# Editing a minibinder against a DGC domain protein from Methanomicrobiales

Target sequence: MPIVLITCSGLSNVGRLTEQVGRQILTRRPGRVEWVRAQAGPKAIADAVAEASCVFVLDGCKDCCGSKKADEAGVKPSIRLMATKLGIVKDSRAEVRYDEIEAIQNATDLL

Starting binder: SEERLRRLIRFLRFRPRGAPPLGPEAAELARRVARRLLALRERVAGASPERRREAFEAFLEEVRREAAKIPDAESIYRNLAVVGSIWPHPEPN

A model of the two together, with the target as the first chain:
Amino acid sequence: MPIVLITCSGLSNVGRLTEQVGRQILTRRPGRVEWVRAQAGPKAIADAVAEASCVFVLDGCKDCCGSKKADEAGVKPSIRLMATKLGIVKDSRAEVRYDEIEAIQNATDLL
Amino acid sequence: SEERLRRLIRFLRFRPRGAPPLGPEAAELARRVARRLLALRERVAGASPERRREAFEAFLEEVRREAAKIPDAESIYRNLAVVGSIWPHPEPN
């Protein structure tokens, strides 16, 4: 049973951060994780989680774009993580940093 | 495993851009907290989700008190609190 990872599709640094984490996790664990972007829509999310053992939502900030889209799909996440709770500042001018990607990946490895 | 412990330590030591690196006392706290968290996870593995949550909250409070005594260690407590949102998984392991 796969883990489904739902990432925020926002354009700010924290939204782009969640997408880059999704890409990295898929590269590292291609048979264990299915990655779905929030912008794929509620039908795609519902289809992906139909056989999931765990649904992990990664949001960039308190706008909770990934969580809201999961809710529209009728999906309750097993686990949620929000990047700004680690002290990462939402700033549309900032670039995503590798240490930010690594920190979130390390948190997800605790599962 | 040693790799999981290293990743947890790196996570607990994470600070955002612009923050100086942790000093040696805070870095040691991160290592101790990582070991204690993994030991706690083992200790409560067979417990109910409610019991696991209670144990984690008590541990988190202990870490808050320890971090308050060490310069620049508050971020370790904050990062640990984030783990609470992904701990415990509802399925037993």
């Amino acid at each position: 049973m796969p883990i489904v990872l739902i990432t925020c599709s926002g354009l700010s640094n924290v939204g782009r951060l969640t997408e880059q984490v999704g890409r990295q996790i898929l590269t590292r664990r291609p048979g264990r994780v299915e990655w779905v972007r929030a912008q794929a829509g509620p039908k795609a999310i519902a289809d992906a989680v139909a056989e999931a053992s765990c649904v992990f939502v990664l949001d960039g900030c308190k706008d909770c774009c990934g969580s809201k889209k999961a809710d529209e799909a009728g999906v309750k996440p097993s686990i949620r993580l929000m990047a700004t709770k680690l002290g990462i500042v939402k700033d549309s001018r900032a670039e995503v940093r590798y240490d930010e990607i690594e920190a979130i990946q390390n948190a997800t490895d605790l599962l | 495993s040693e790799e999981r412990l290293r990743r947890l330590i790196r996570f607990l030591r994470f600070r955002p851009r612009g923050a100086p690196p942790l000093g040696p006392e805070a870095a040691e706290l991160a290592r101790r907290v990582a070991r204690r968290l993994l030991a706690l996870r083992e200790r409560v593995a067979g417990a109910s989700p409610e019991r696991r949550r209670e144990a984690f909250e008590a541990f988190l409070e202990e870490v808050r008190r320890e971090a308050a005594k060490i310069p620049d260690a508050e971020s370790i407590y904050r990062n640990l609190a984030v783990v609470g949102s992904i701990w415990p998984h509802p399925e037993p392991n």

Structures and binding changes are computed, not measured, and reflect how a structure prediction model builds and scores each variant's interface.

## Binder position 11 and the target helices

The first variant, with binder edits F11->L and V82->Q, is inferior to the starting design by the score. F11 lies against target L86 and A107, whereas leucine meets N106 and A107 and misses L86. Binder Q82 loses valine's contact with target L81, while binder H89 gains a hydrogen bond to the backbone of target S78. Either loss of nonpolar packing could be responsible.

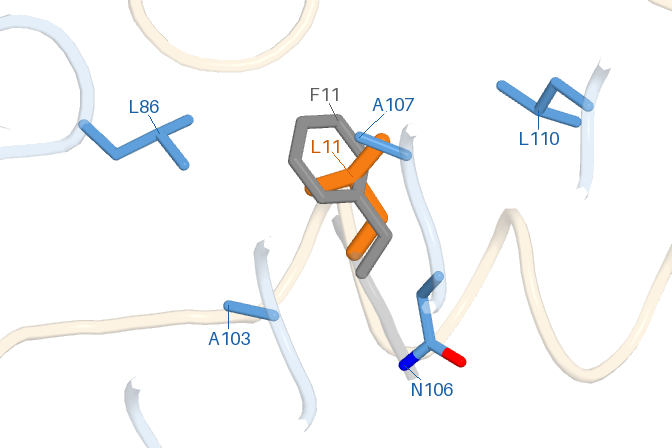
F11->L, with the old side chain in gray, the new one in orange, and target L86, A103, N106, A107 and L110 in blue. Each close-up shows one of several predicted models, with close polar atoms joined by dashes; some don't hold up in repeat predictions, and the text doesn't count them.

Pairing F11->W with R41->K is predicted to be strongly deleterious. The model cannot place this binder reliably, so its contacts are unknown. Tryptophan may be too bulky, or lysine may fail to reproduce the hydrogen bonds from binder R41 to the backbone of target L110 and L111.

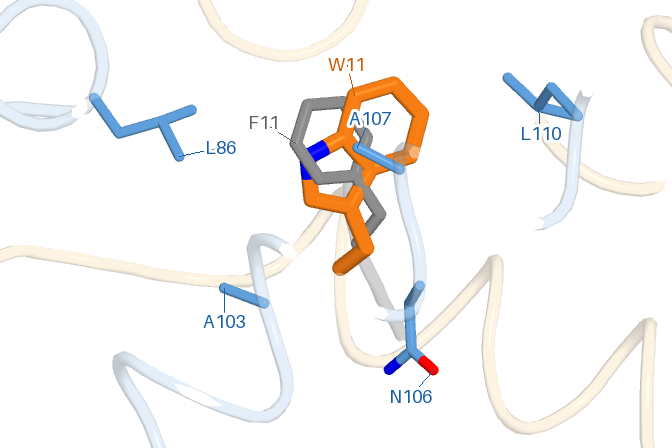
F11->W beside target L86, A103, N106, A107 and L110.

F11->Y with E91->K is expected to enhance affinity greatly, and both edits enter the working design. Tyrosine retains target L86 and A107 and adds A103 and N106. Binder K91 rests against target L111, where glutamate had no lasting partner, and binder V83 gains target A107. A ring with a polar tip plausibly suits this partly polar patch, though the gain cannot be divided between the edits.

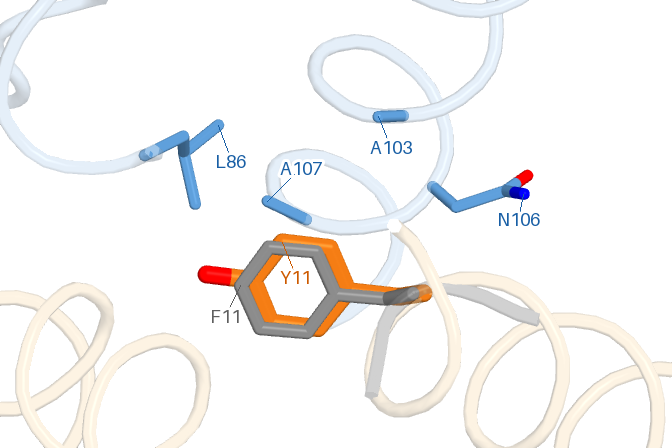
F11->Y among target L86, A103, N106 and A107.

## Binder helix 1 and the adjoining loop

The combination of E3->R and F14->Y is predicted to be neutral and is not kept. Binder position 3 has no consistent partner in either form. F14 spans target L86, I88, D99, E100 and A103; tyrosine gives up L86 and E100, and binder R7 loses target N106. Keeping the six-membered ring may be enough to preserve the fit here.

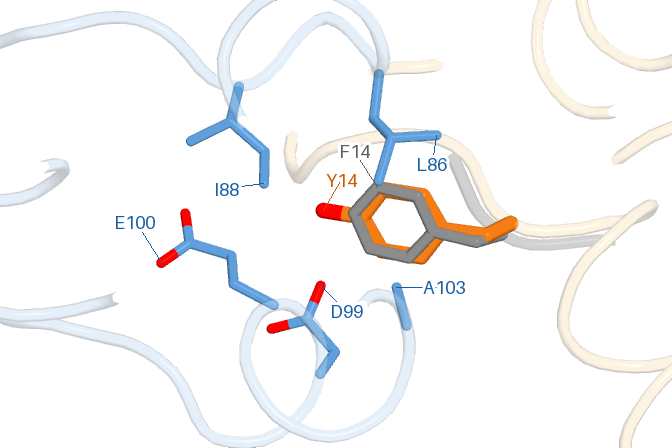
F14->Y with target L86, I88, D99, E100 and A103.

With Y11->F and K91->P, the design is less likely to bind, by the model. Phenylalanine holds target L86, A103 and A107 but loses N106, and proline lacks lysine's contact with target L111. The missing hydroxyl, the altered loop or both may matter.

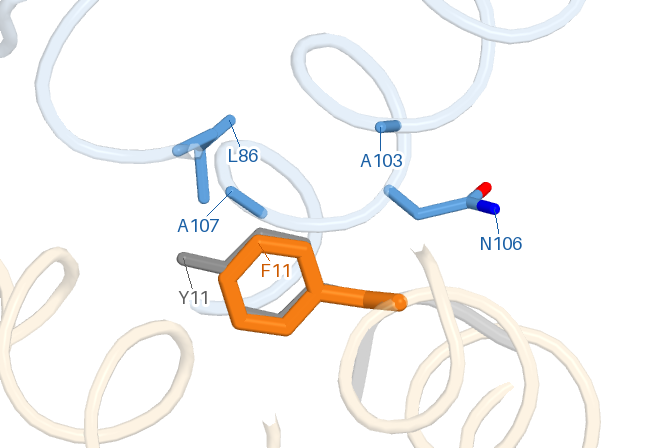
Y11->F next to target L86, A103, N106 and A107.

Y11->L together with F14->H is predicted to be severely damaging, and no dependable arrangement of the complex emerges. Both original rings touch target L86 and A103. Replacing one with an aliphatic chain and the other with a smaller, more polar ring probably undermines that shared packing.

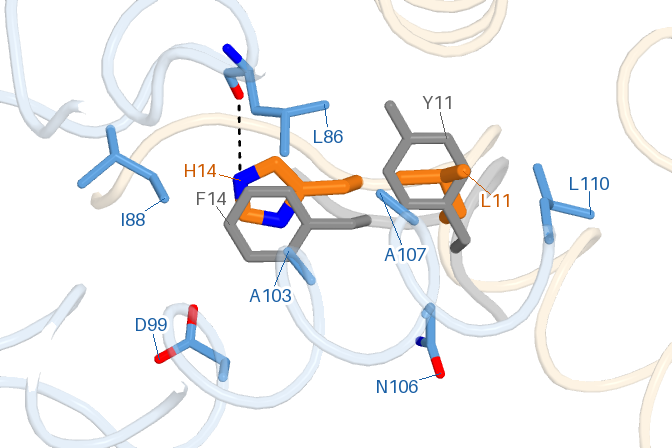
F14->H and Y11->L near target L86, I88, D99, A103, N106 and A107.

## Around the target's C-terminal helix

R10->N plus K91->I is expected to reduce affinity. Binder R10 forms a salt bridge with target E102, while the shorter, uncharged asparagine only grazes target N106. Isoleucine, although hydrophobic, does not take over lysine's contact with target L111. Reach may matter at both positions.

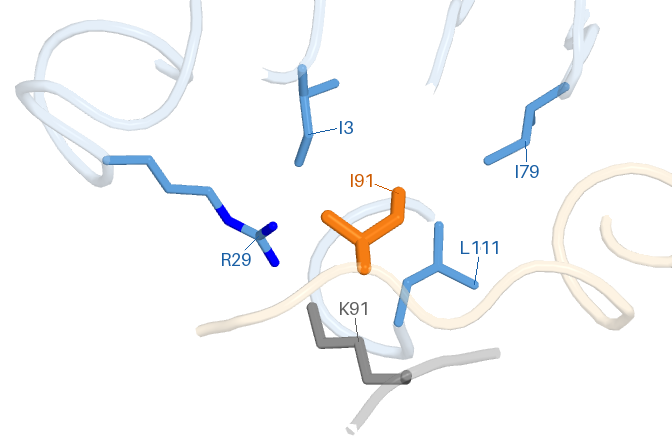
K91->I, with the old binder overlaid on the new pose, near target I3, R29, I79 and L111.

The variant carrying L8->V and P16->A is far inferior by the score. In the working design, binder L8 touches target L110 and binder P16 sits against target G87; the variant's placement is too uncertain for comparison. Valine is shorter and less suited to a helix, and alanine frees a backbone that proline restrains, so packing or local shape could suffer.

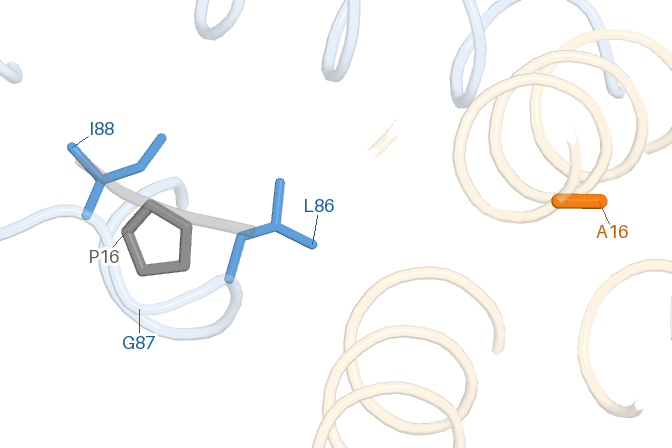
P16->A, with the variant overlaid on the earlier design's pose, beside target L86, G87 and I88.

Combining H89->Y and K91->P is predicted to be deleterious. Binder position 89 keeps target I79 and exchanges C54 for S78, while proline again leaves target L111. Both variants containing P91 fall behind, which casts suspicion on proline without isolating it.

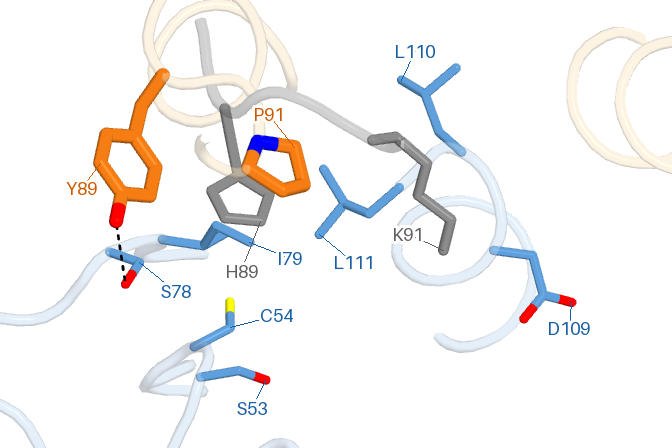
H89->Y and K91->P near target C54, S78, I79, L110 and L111.

## The aromatic positions and nearby target charges

F14->E with K91->F makes the design much less likely to bind, by the model. There is no trustworthy pose to inspect. Glutamate would, however, replace a ring with a negative charge beside target D99 and E100, making repulsion and lost packing plausible causes. The part played by binder F91 is unknown.

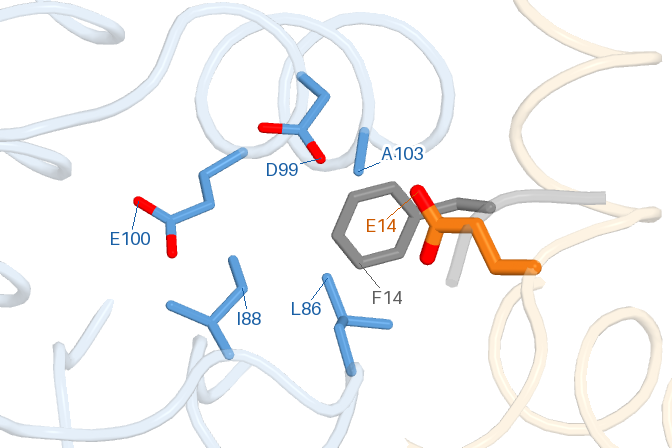
F14->E among target L86, I88, D99, E100 and A103.

R7->I and Y11->F together are predicted to be damaging. Isoleucine still touches target N106 but loses the salt bridge to D109, and removing the positive charge near target R29 evidently does not compensate. Binder F11 loses target A103. Binder V83 and I86 also lose target A107 and L110, respectively, suggesting a wider shift in the fit.

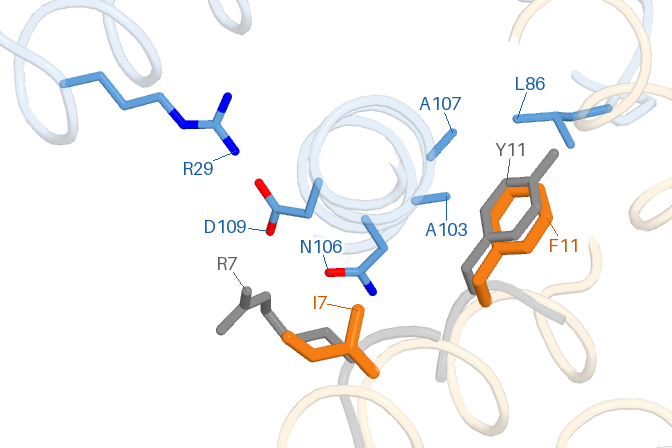
Y11->F and R7->I with target R29, L86, A103, N106, A107 and D109.

Reduced affinity is expected from F14->Y with S85->D. Tyrosine misses target L86 and I88, and aspartate trades serine's hydrogen bond to the target R80 backbone for a salt bridge with target K85. Binder Y11, V83 and I86 also lose some packing. Since F14->Y is tolerated in its earlier pairing, S85->D is the likelier cause.

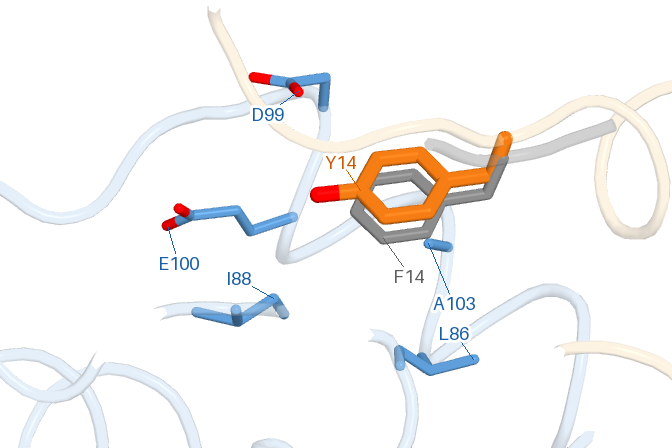
F14->Y beside target L86, I88, D99, E100 and A103.

The pair F14->V and K91->Y is predicted to be highly deleterious, leaving the model unsure where the binder sits. Valine is probably too short to span target L86, I88 and A103 as phenylalanine does, although binder Y91 may contribute.

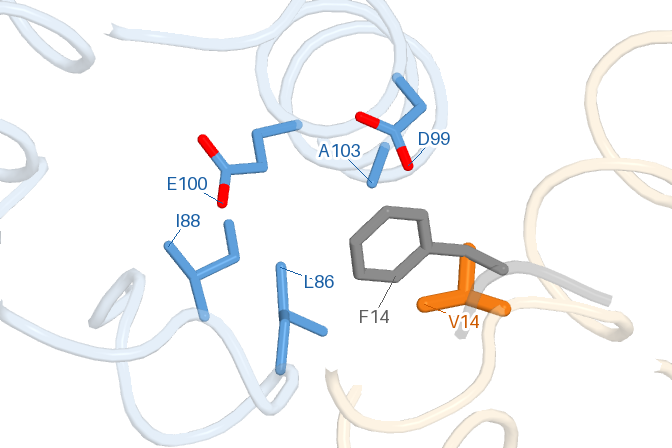
F14->V near target L86, I88, D99, E100 and A103.

## Beside the target's C terminus and strand

P49->L with P90->M is predicted to be beneficial, and both join Y11 and K91 in the working design. Methionine reaches target L110, where proline had no stable contact. Binder S85 gains target I79, binder I86 swaps target L81 for A107, and binder R41 loses its hydrogen bond to target L110. The flexible, nonpolar methionine is the more direct explanation, because position 49 makes no regular contact before or after, but an indirect effect of L49 remains possible.

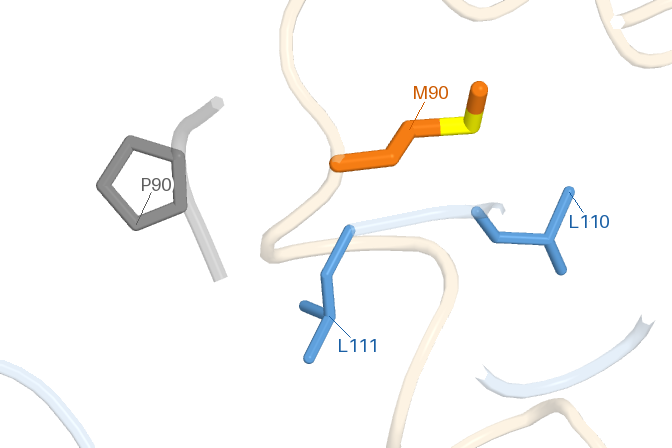
P90->M, with the old binder overlaid on the new pose, beside target L110 and L111.

Against this working design, R7->A with S85->T is inferior by the score. Threonine preserves both the contact with target I79 and the hydrogen bond to the R80 backbone. Alanine keeps target N106 but loses D109, suggesting that arginine's salt bridge outweighs its closeness to target R28 and R29.

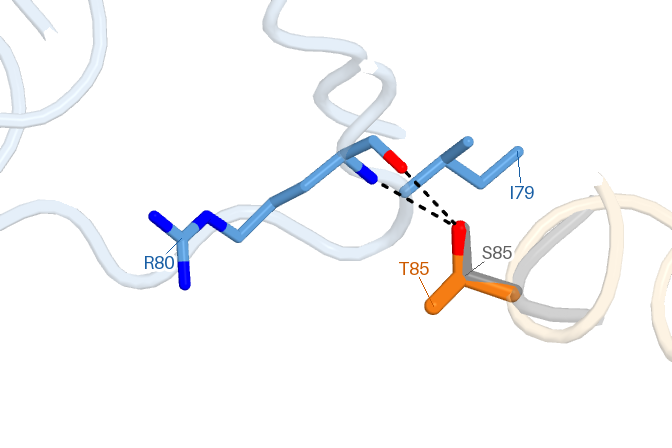
S85->T next to target I79 and R80.

R4->L alongside Y11->F is expected to reduce affinity sharply. Binder R4 only brushes target D109, L110 and L111, whereas leucine settles against L110. Phenylalanine retains target L86 and A107 but loses A103. These modest contact changes do not explain so large a drop.

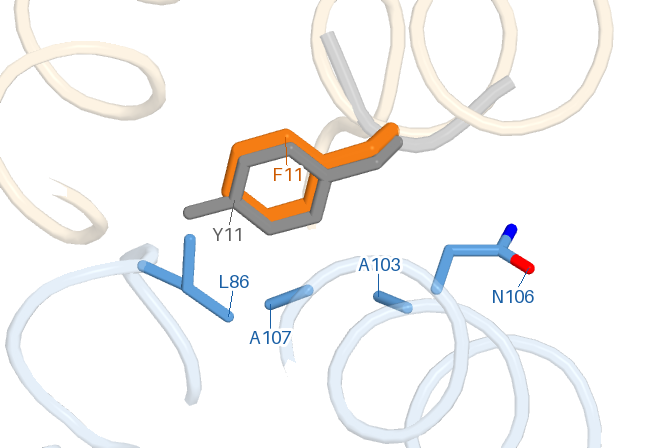
Y11->F with target L86, A103, N106 and A107.

## The whole interface

The best design carries F11->Y, P49->L, P90->M and E91->K. It is far superior to the start by the score, and its interface is modelled with confidence.

Final binder: SEERLRRLIRYLRFRPRGAPPLGPEAAELARRVARRLLALRERVAGASLERRREAFEAFLEEVRREAAKIPDAESIYRNLAVVGSIWPHMKPN

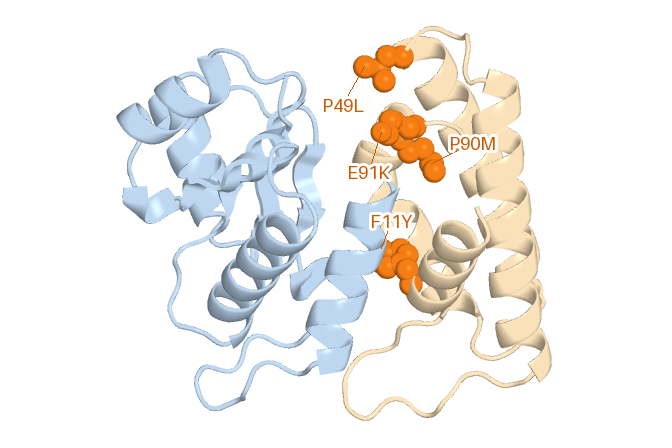
The final complex, with the target in pale blue, the binder in pale orange and the side chains that differ from the start as orange spheres.

Because every variant pairs two edits, preferences at single positions are inferences. The predictions favor two binder rings around target L86 and A103: tyrosine at 11 and phenylalanine at 14, where tyrosine can be tolerated. They also favor arginines at 7 and 10, paired with target D109 and E102.

Around this core, the favored binder puts nonpolar L8, V83 and M90 against target L110, P16 against target G87, and V82 and I86 against target L81 and I79, respectively. It keeps a small hydroxyl side chain at 85 for the target R80 backbone. Lysine is favored at 91, though the final contacts do not show why: it ends up near the like charge of target R32.

The predictions argue against aliphatic or oversized residues at binder position 11, small or acidic ones at 14, aspartate at 85, proline at 91, trimming L8 and P16 together, and giving up either arginine salt bridge.